# Mutating a minibinder against Carboxypeptidase regulatory-like domain-containing protein

The target is Carboxypeptidase regulatory-like domain-containing protein, from Pirellulaceae.

Target sequence: MYRFLFSGLVLLVATTSWGCGSQGAFDTSPVHGKVTFEGEPVIEGTIDFLPIAASDSQEMGKPAAATIAEDGTYSAGTYASGDGVVPGRKRVQYSAPLPEDTRENAGKKPSPYVGFEIEPTEIEVQSGDNEIDFVLTKPKKSR

Starting binder sequence: SKEEKKREKLEEIEDQIEKTLEFLVLYAFFMIQELREAEESGVFDEGPFNTLLKRYKALARELRYNIRRYIEVLEED

Predicted starting complex, target first:
Amino acid sequence: MYRFLFSGLVLLVATTSWGCGSQGAFDTSPVHGKVTFEGEPVIEGTIDFLPIAASDSQEMGKPAAATIAEDGTYSAGTYASGDGVVPGRKRVQYSAPLPEDTRENAGKKPSPYVGFEIEPTEIEVQSGDNEIDFVLTKPKKSR
Amino acid sequence: SKEEKKREKLEEIEDQIEKTLEFLVLYAFFMIQELREAEESGVFDEGPFNTLLKRYKALARELRYNIRRYIEVLEED
Repeated sequence: MYRFLFSGLVLLVATTSWGCGSQGAFDTSPVHGKVTFEGEPVIEGTIDFLPIAASDSQEMGKPAAATIAEDGTYSAGTYASGDGVVPGRKRVQYSAPLPEDTRENAGKKPSPYVGFEIEPTEIEVQSGDNEIDFVLTKPKKSR
Repeated sequence: SKEEKKREKLEEIEDQIEKTLEFLVLYAFFMIQELREAEESGVFDEGPFNTLLKRYKALARELRYNIRRYIEVLEED
């Protein structure tokens, strides 16, 4: 019985806040550029952009990604392909493509870029247009 | 020496695994945030969630690949 009353109350609250500024999706800004390795375009793989917590700043924002096009360009997206990145500091990671585990793909070798590092590894996305180029390097020995 | 080069290979793969794990954890966290937003709004927008899940699956494949590489290097002699 009182579940009925709670459901009705939730509906009323939702309708009363309908016309006041919704706080849904984060605003995004364009992030695009080129990816190269030793001066040549990188034509495959994905770049991930992950929020870095900034002290006293807003929410962390949302992760973004870009698939590198066959001409070596990328355009990052958060909610849809190419729709931009929430402003803020991002940690950047490159991932070479790996085939899905299917019978047809059994034994296929991965991309020669597997394990490659990307530079810069950290960027700041600003409001407005961001043209940022990345360079891949072969993995370095750690430590 | 051969043992030193083997150790260096293992350390390289470990670093790749650690980087991939960090991103997997963050993607999982943001998928949970999408579900919380859906619960609060009463509406589930599958597009953003499915985009995150696609990236998570790709990173999981990379993790599996690097674990296999690690085992293969351990078994070299």

Every structure here is a computed model, and every binding outcome is predicted rather than measured.

## p.Arg55His

Is p.Arg55His predicted to be beneficial, detrimental or neutral?

Detrimental, so the starting design remains the incumbent, the best so far. In the binder's second helix, Arg55 rests against target Thr46 and Ala65 and forms a salt bridge with target Asp48. Histidine, shorter and mostly uncharged, keeps the packing but loses the bridge, which probably explains the setback.

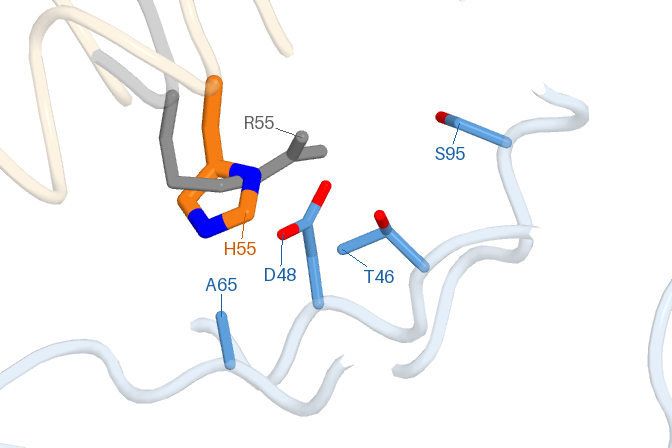
Close-up of p.Arg55His, with the old side chain gray, the new one orange, and target Thr46, Asp48, Ala65 and Ser95 blue. In every panel, a dashed line is a polar contact in that particular model; the discussion ignores those that don't recur across predictions.

## p.Phe30Pro

After p.Phe30Pro, does the modelled binder hold the target more or less avidly?

Less avidly, it seems. Phe30, in the binder's first helix, lies against target Pro51, Lys62 and Pro63. With proline, the binder cannot be placed reliably. Losing the aromatic ring and disrupting the helical backbone could both contribute.

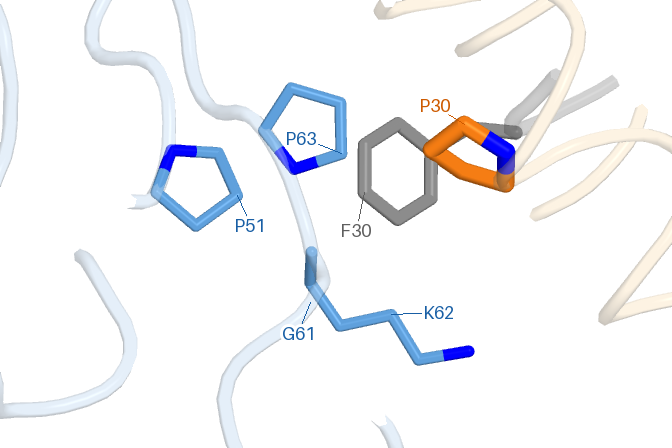
The p.Phe30Pro site beside target Pro51, Gly61, Lys62 and Pro63.

## p.Leu26Val and p.Arg55Asn

Is pairing p.Leu26Val with p.Arg55Asn favourable or unfavourable for predicted binding?

Unfavourable. Binder Leu26, in the first helix, touches target Leu50, while binder Arg55 pairs with target Asp48. Both replacements are shorter, and asparagine carries no charge, but the resulting complex is too uncertain to show their contacts or to divide the blame.

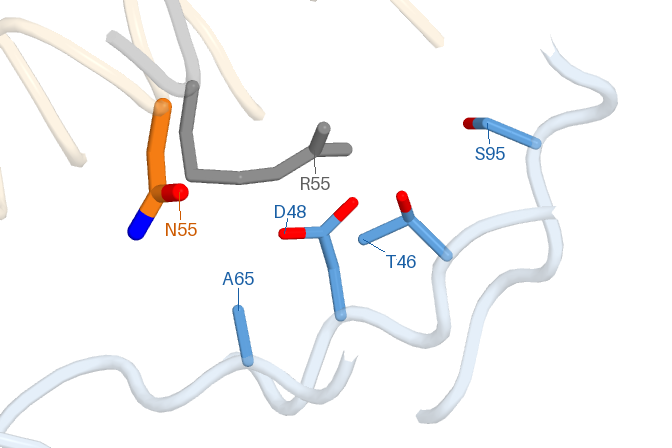
The p.Arg55Asn site with target Thr46, Asp48, Ala65 and Ser95.

## p.Leu59Phe

True or false: with p.Leu59Phe, predicted binding at least matches the incumbent's?

True; it is predicted to bind better, and this variant becomes the incumbent. Leu59, in the binder's second helix, only grazes target Asp48 and Ser95, whereas phenylalanine settles against target Asp48 and Gln93. The larger ring seems to fill spare room, outweighing a lost hydrogen bond between binder Glu62 and target Ser95.

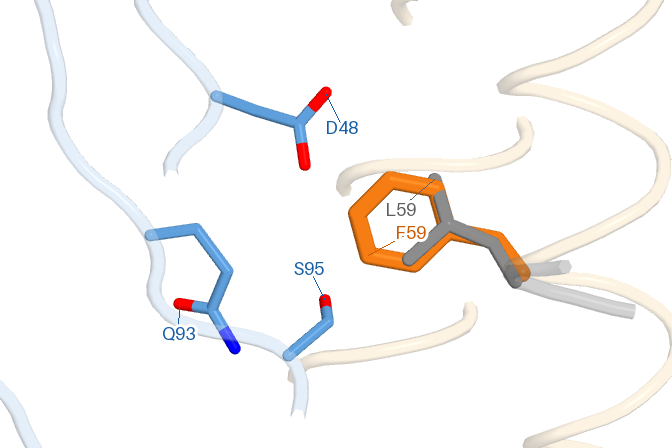
The p.Leu59Phe site facing target Asp48, Gln93 and Ser95.

## p.Gly42Trp, p.Arg55Lys and p.Phe59Asn

With p.Gly42Trp, p.Arg55Lys and p.Phe59Asn, is computed binding stronger or weaker?

Weaker. Binder loop position 42 makes no lasting target contact either way. Binder Lys55 keeps the bridge to target Asp48 and hydrogen-bonds to target Thr46, while binder Asn59 trades ring packing for a hydrogen bond to target Gln93. The binder shifts, losing contacts with target Pro63, Leu98 and Pro139. The new polar bonds apparently do not compensate.

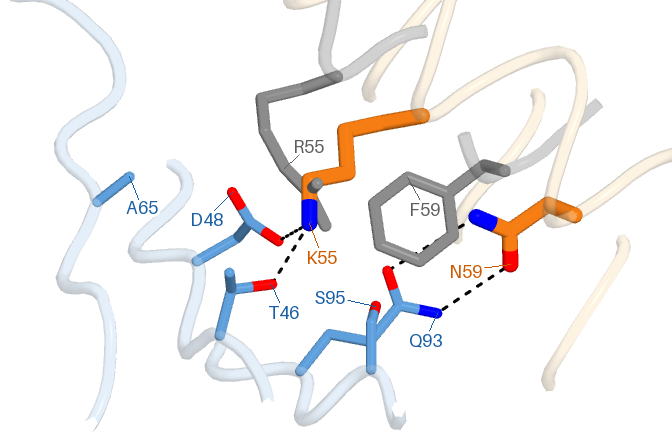
The p.Arg55Lys and p.Phe59Asn sites near target Thr46, Asp48 and Gln93.

## p.Asp45Gln

Which tag fits the prediction for p.Asp45Gln: better, worse or tie?

Tie, and the incumbent stays. Neither side chain at this binder loop position engages the target steadily, so removing the charge plausibly matters little. A hydrogen bond appears between binder Asp15 and target Ser142, without evident benefit.

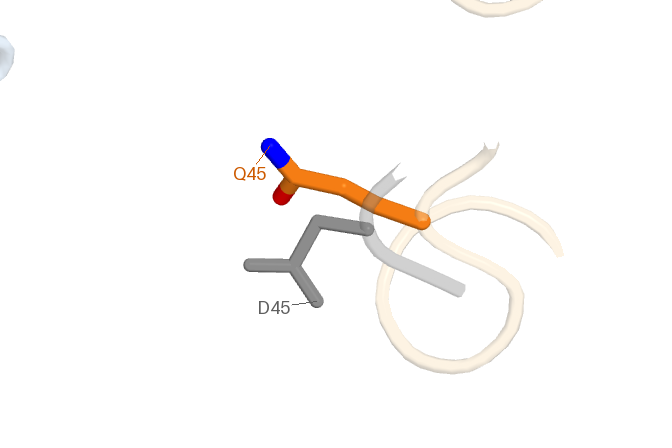
The p.Asp45Gln site, with no target residue near enough to draw.

## p.Glu12Ile, p.Phe23Trp and p.Pro48Ala

Together, are p.Glu12Ile, p.Phe23Trp and p.Pro48Ala predicted to be beneficial, detrimental or neutral?

Beneficial, by a wide margin, and all three are carried forward. In the binder's first helix, Trp23 keeps phenylalanine's contacts with target Leu50, Arg91 and Gln93, and its broader ring also reaches target Asp48 and Val92. Binder Ile12 retains target Pro139 and adds target Lys140. Binder position 48, early in the second helix, still just brushes target Tyr79.

Elsewhere, binder Asp15 gains hydrogen bonds to target Ser142, while binder Lys19 loses its salt bridge to target Glu117. Wider nonpolar packing may explain the gain, but no single mutation can take the credit.

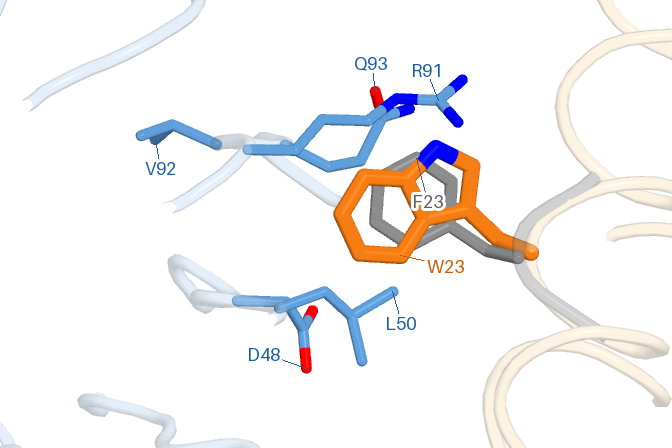
The p.Phe23Trp site among target Asp48, Leu50, Arg91, Val92 and Gln93.

## p.Asp45Leu and p.Glu62Phe

After p.Asp45Leu and p.Glu62Phe, is the binder expected to bind more or less avidly?

Far less avidly, it seems. Binder Leu45 only skims target Ala25 and Tyr79. In the binder's second helix, Phe62 keeps target Leu98 and adds target Ser95 and Ala96. However, binder Glu11 and Asp15 lose their polar links to target Lys141 and Ser142, and Asp15 sits near the like-charged target Glu117. These costs may outweigh the added packing and the restored bridge from binder Lys19.

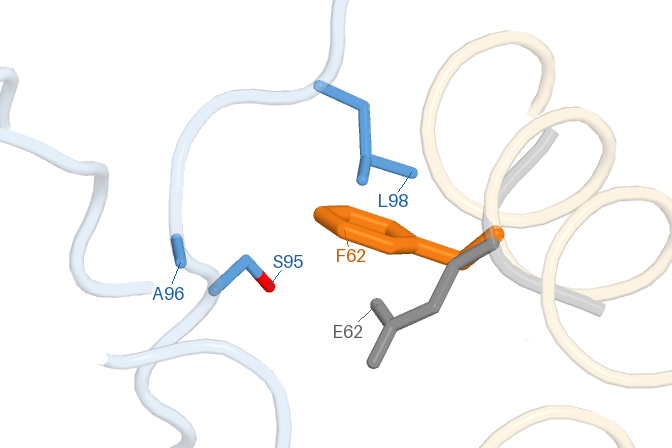
The p.Glu62Phe site alongside target Ser95, Ala96 and Leu98.

## p.Asp15Glu, p.Leu52Phe and p.Glu62Leu

Is combining p.Asp15Glu, p.Leu52Phe and p.Glu62Leu favourable or unfavourable for modelled binding?

Unfavourable. Glu15, in the binder's first helix, keeps the hydrogen bonds to target Ser142 and also touches target Lys141. In its second helix, Phe52 adds target Lys62 to an existing contact with target Pro63, and Leu62 still meets target Leu98. These local contacts do not explain the decline, though packing lost elsewhere, at target Leu50, Gln93 and Leu98, might.

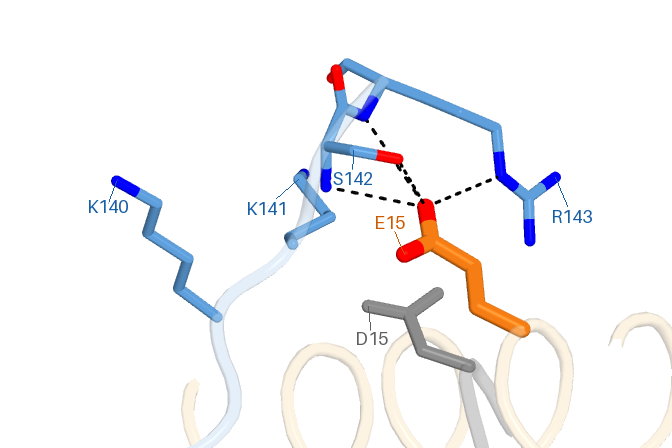
The p.Asp15Glu site by target Lys140, Lys141, Ser142 and Arg143.

## p.Asp45Gln and p.Thr51Leu

True or false: with p.Asp45Gln and p.Thr51Leu, predicted binding at least matches the incumbent's?

True; predicted binding improves, and both mutations join the incumbent. Binder Gln45 now rests on target Ala25 and Tyr79, and second-helix Leu51 on target Ala65 and Thr78, where the old residues made only glancing contact. Leucine's longer nonpolar side chain plausibly closes a gap. Gln45 alone was neutral earlier, but in a different background, so either mutation may contribute here.

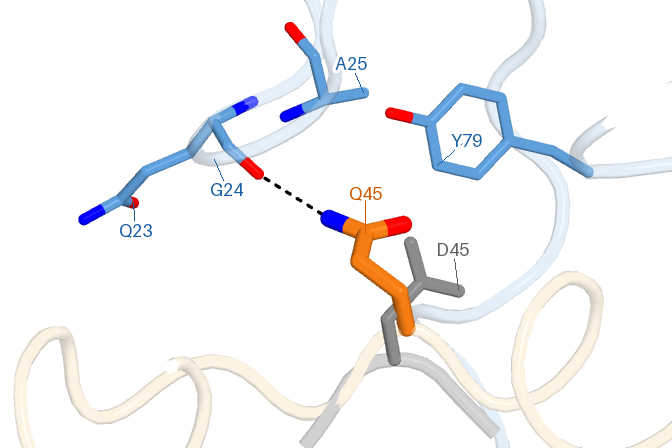
The p.Asp45Gln site with target Gln23, Gly24, Ala25 and Tyr79.

## p.Arg64Tyr

Is the predicted binding of the p.Arg64Tyr variant stronger or weaker?

Neither; it is about equal, and arginine stays. Position 64 in the binder's second helix hardly reaches target Asp101 with either residue, which may be why exchanging a positive charge for a ring makes little difference.

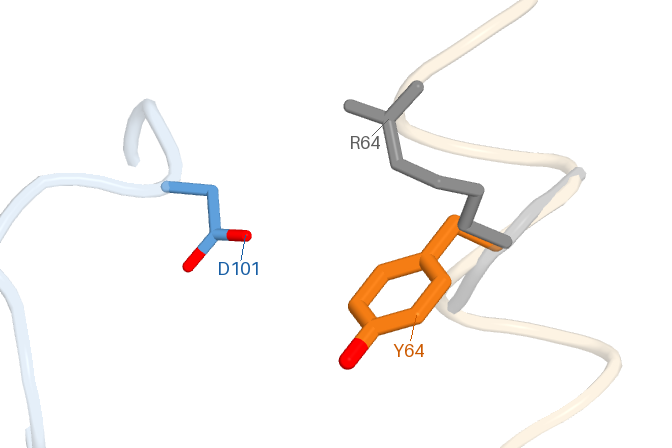
The p.Arg64Tyr site opposite target Asp101.

## p.Glu34Gln

Does p.Glu34Gln come out better, worse or tied in the predictions?

Tied, so it is not adopted. Glu34, in the binder's first helix, forms a salt bridge with target Lys62. The similarly sized glutamine offers that lysine a hydrogen bond instead, suggesting that a neutral polar partner is enough.

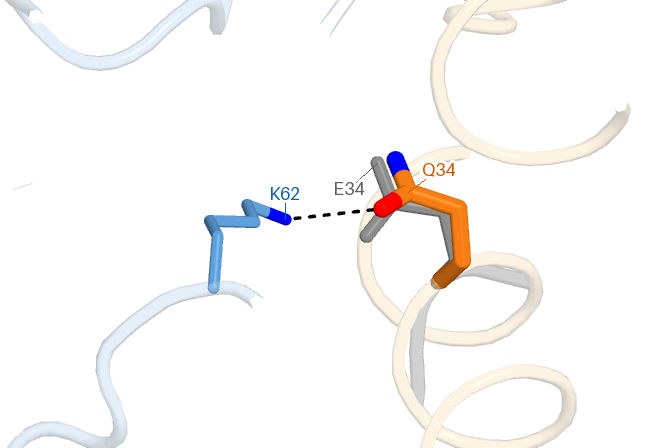
The p.Glu34Gln site next to target Lys62.

## p.Gln16His and p.Arg69Leu

Is the computed effect of p.Gln16His with p.Arg69Leu beneficial, detrimental or neutral?

Detrimental. His16, in the binder's first helix, sits more firmly against target Gly115 than glutamine does, while Leu69, in its second, gives up a faint contact with target Val114. Binder Asp15 loses its hydrogen bond to the backbone of target Ser142 and approaches target Glu117, so charge repulsion may play a part.

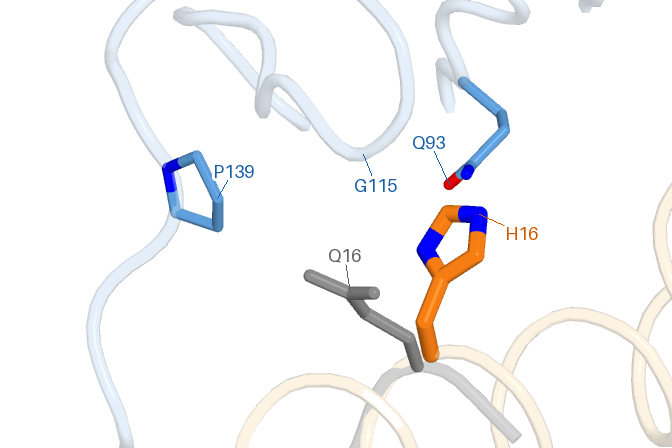
The p.Gln16His site near target Gln93, Gly115 and Pro139.

## p.Glu22Tyr, p.Arg55Leu and p.Arg61Val

After p.Glu22Tyr, p.Arg55Leu and p.Arg61Val, does the modelled binder bind more or less avidly?

Much less avidly, it seems. Tyr22, in the binder's first helix, replaces a salt bridge to target Arg91 with a hydrogen bond. Binder Leu55 touches target Asp48 but cannot balance its charge, and binder Trp23 and Phe59 lose contact with that aspartate. Binder position 61 still meets target Glu100. Disruption around target Asp48 is a likely cause, though this variant does not isolate it.

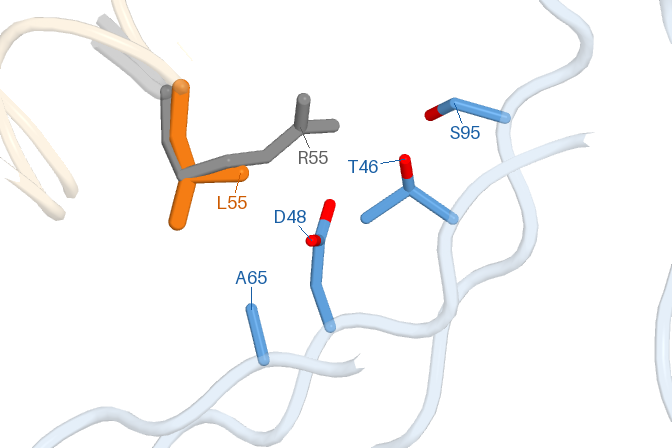
The p.Arg55Leu site facing target Thr46, Asp48, Ala65 and Ser95.

## p.Ala48Pro

Is p.Ala48Pro, a return to the starting residue, favourable or unfavourable for predicted binding?

Unfavourable. Both residues lie against target Tyr79, but with proline, binder Gln45 loses that tyrosine and binder Leu51 loses target Ala65. Proline's rigid backbone near the start of the helix may keep these neighbours from settling into place.

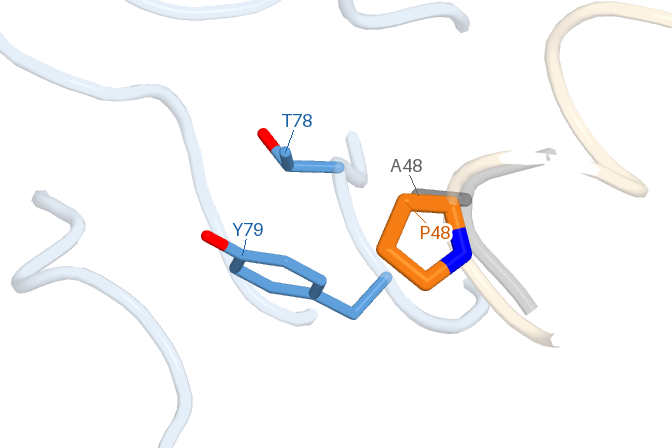
The p.Ala48Pro site beside target Thr78 and Tyr79.

## p.Glu22Leu and p.Trp23Tyr

True or false: with p.Glu22Leu and p.Trp23Tyr, predicted binding at least matches the incumbent's?

True; it is expected to bind about as well, and the incumbent stays. Binder Leu22 gives up the bridge to target Arg91, and binder Tyr23 keeps only target Leu50 and Gln93 among tryptophan's partners. The contacts do not explain the tie, although an aromatic ring over those two residues may suffice.

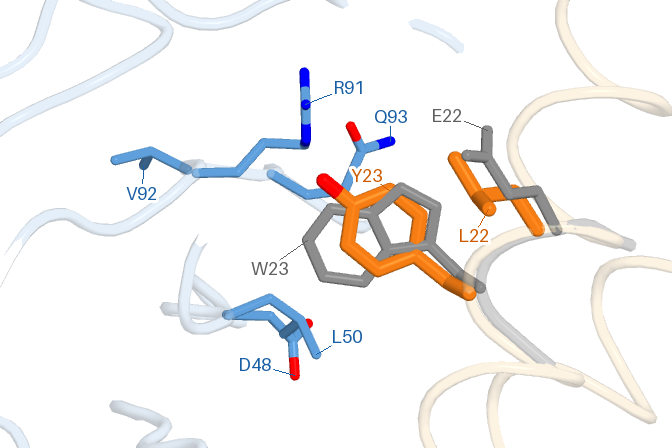
The p.Trp23Tyr and p.Glu22Leu sites with target Leu50, Arg91 and Gln93.

## p.Trp23Ser, p.Ala48Trp and p.Arg55Tyr

With p.Trp23Ser, p.Ala48Trp and p.Arg55Tyr, is predicted binding stronger or weaker?

Far weaker. Binder Ser23 exchanges broad ring packing for a hydrogen bond to target Gln93. Binder Tyr55 retains target Ala65 but loses target Thr46 and the bridge to target Asp48. Binder Trp48 spreads beyond target Tyr79 to target Lys62, Pro63 and Thr78, apparently without making up for these losses.

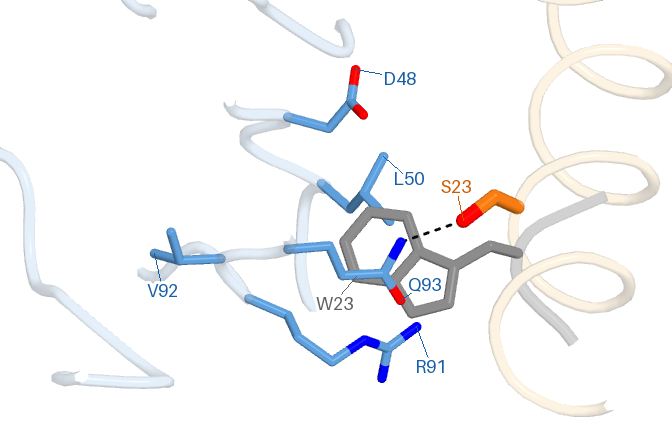
The p.Trp23Ser site among target Asp48, Leu50, Arg91, Val92 and Gln93.

## p.Gly47Ser, p.Phe59Trp and p.Tyr65Glu

Which tag fits the prediction for p.Gly47Ser, p.Phe59Trp and p.Tyr65Glu: better, worse or tie?

Worse, by a long way. All three sit in the binder's second helix. Ser47, like glycine, scarcely meets the target, and Glu65 keeps target Leu98 but loses target Val114. Trp59 adds a hydrogen bond to target Asp48, yet binder Tyr27, Leu51 and Arg55 each lose some packing. The bigger ring may crowd its neighbours, and glutamate probably suits a nonpolar patch poorly.

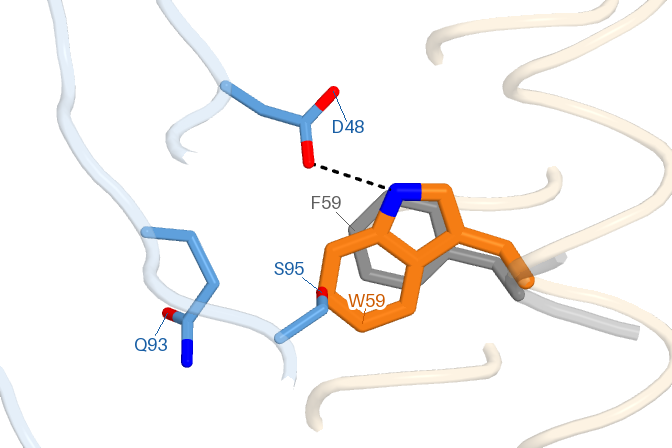
The p.Phe59Trp site against target Asp48, Gln93 and Ser95.

## The final design

Which design leads overall?

It is the incumbent carrying p.Glu12Ile, p.Phe23Trp, p.Asp45Gln, p.Pro48Ala, p.Thr51Leu and p.Leu59Phe. Its interface is modelled with confidence, and it is predicted to bind far better than the starting design.

Final binder sequence: SKEEKKREKLEIIEDQIEKTLEWLVLYAFFMIQELREAEESGVFQEGAFNLLLKRYKAFARELRYNIRRYIEVLEED

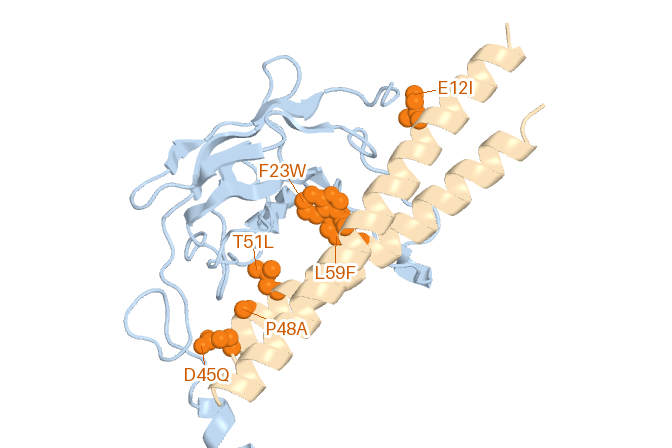
The whole final complex, with the target pale blue, the binder pale orange, and side chains that differ from the start as orange spheres.

## What does this target want from a binder?

The predictions favour a positive charge, flanked by aromatic rings, at target Asp48. Binder Arg55 supplies the charge, and every variant replacing it fares worse, although only histidine is tested alone. Binder Tyr27 hydrogen-bonds to the same aspartate, and phenylalanine outperforms leucine at binder position 59. Rings at binder positions 23 and 30 cover target Leu50 and its surroundings, with tyrosine apparently tolerated in place of Trp23.

Around this centre, the models prefer alanine to proline at binder position 48, and favour binder Gln45 with Leu51 near target Thr78 and Tyr79. Binder Tyr65 covers target Leu98 and Val114, while binder Glu11, Ile12 and Asp15 hold the target's tail through a salt bridge, packing and hydrogen bonds. Charge looks dispensable at binder positions 34 and 64, and perhaps 22.

The predictions argue against proline at binder position 30 and against combinations that put small polar or acidic residues in place of the rings at 23, 59 or 65. They also discourage extra bulk that comes at the cost of the salt bridge to target Asp48 or the hydrogen bonds to target Ser142.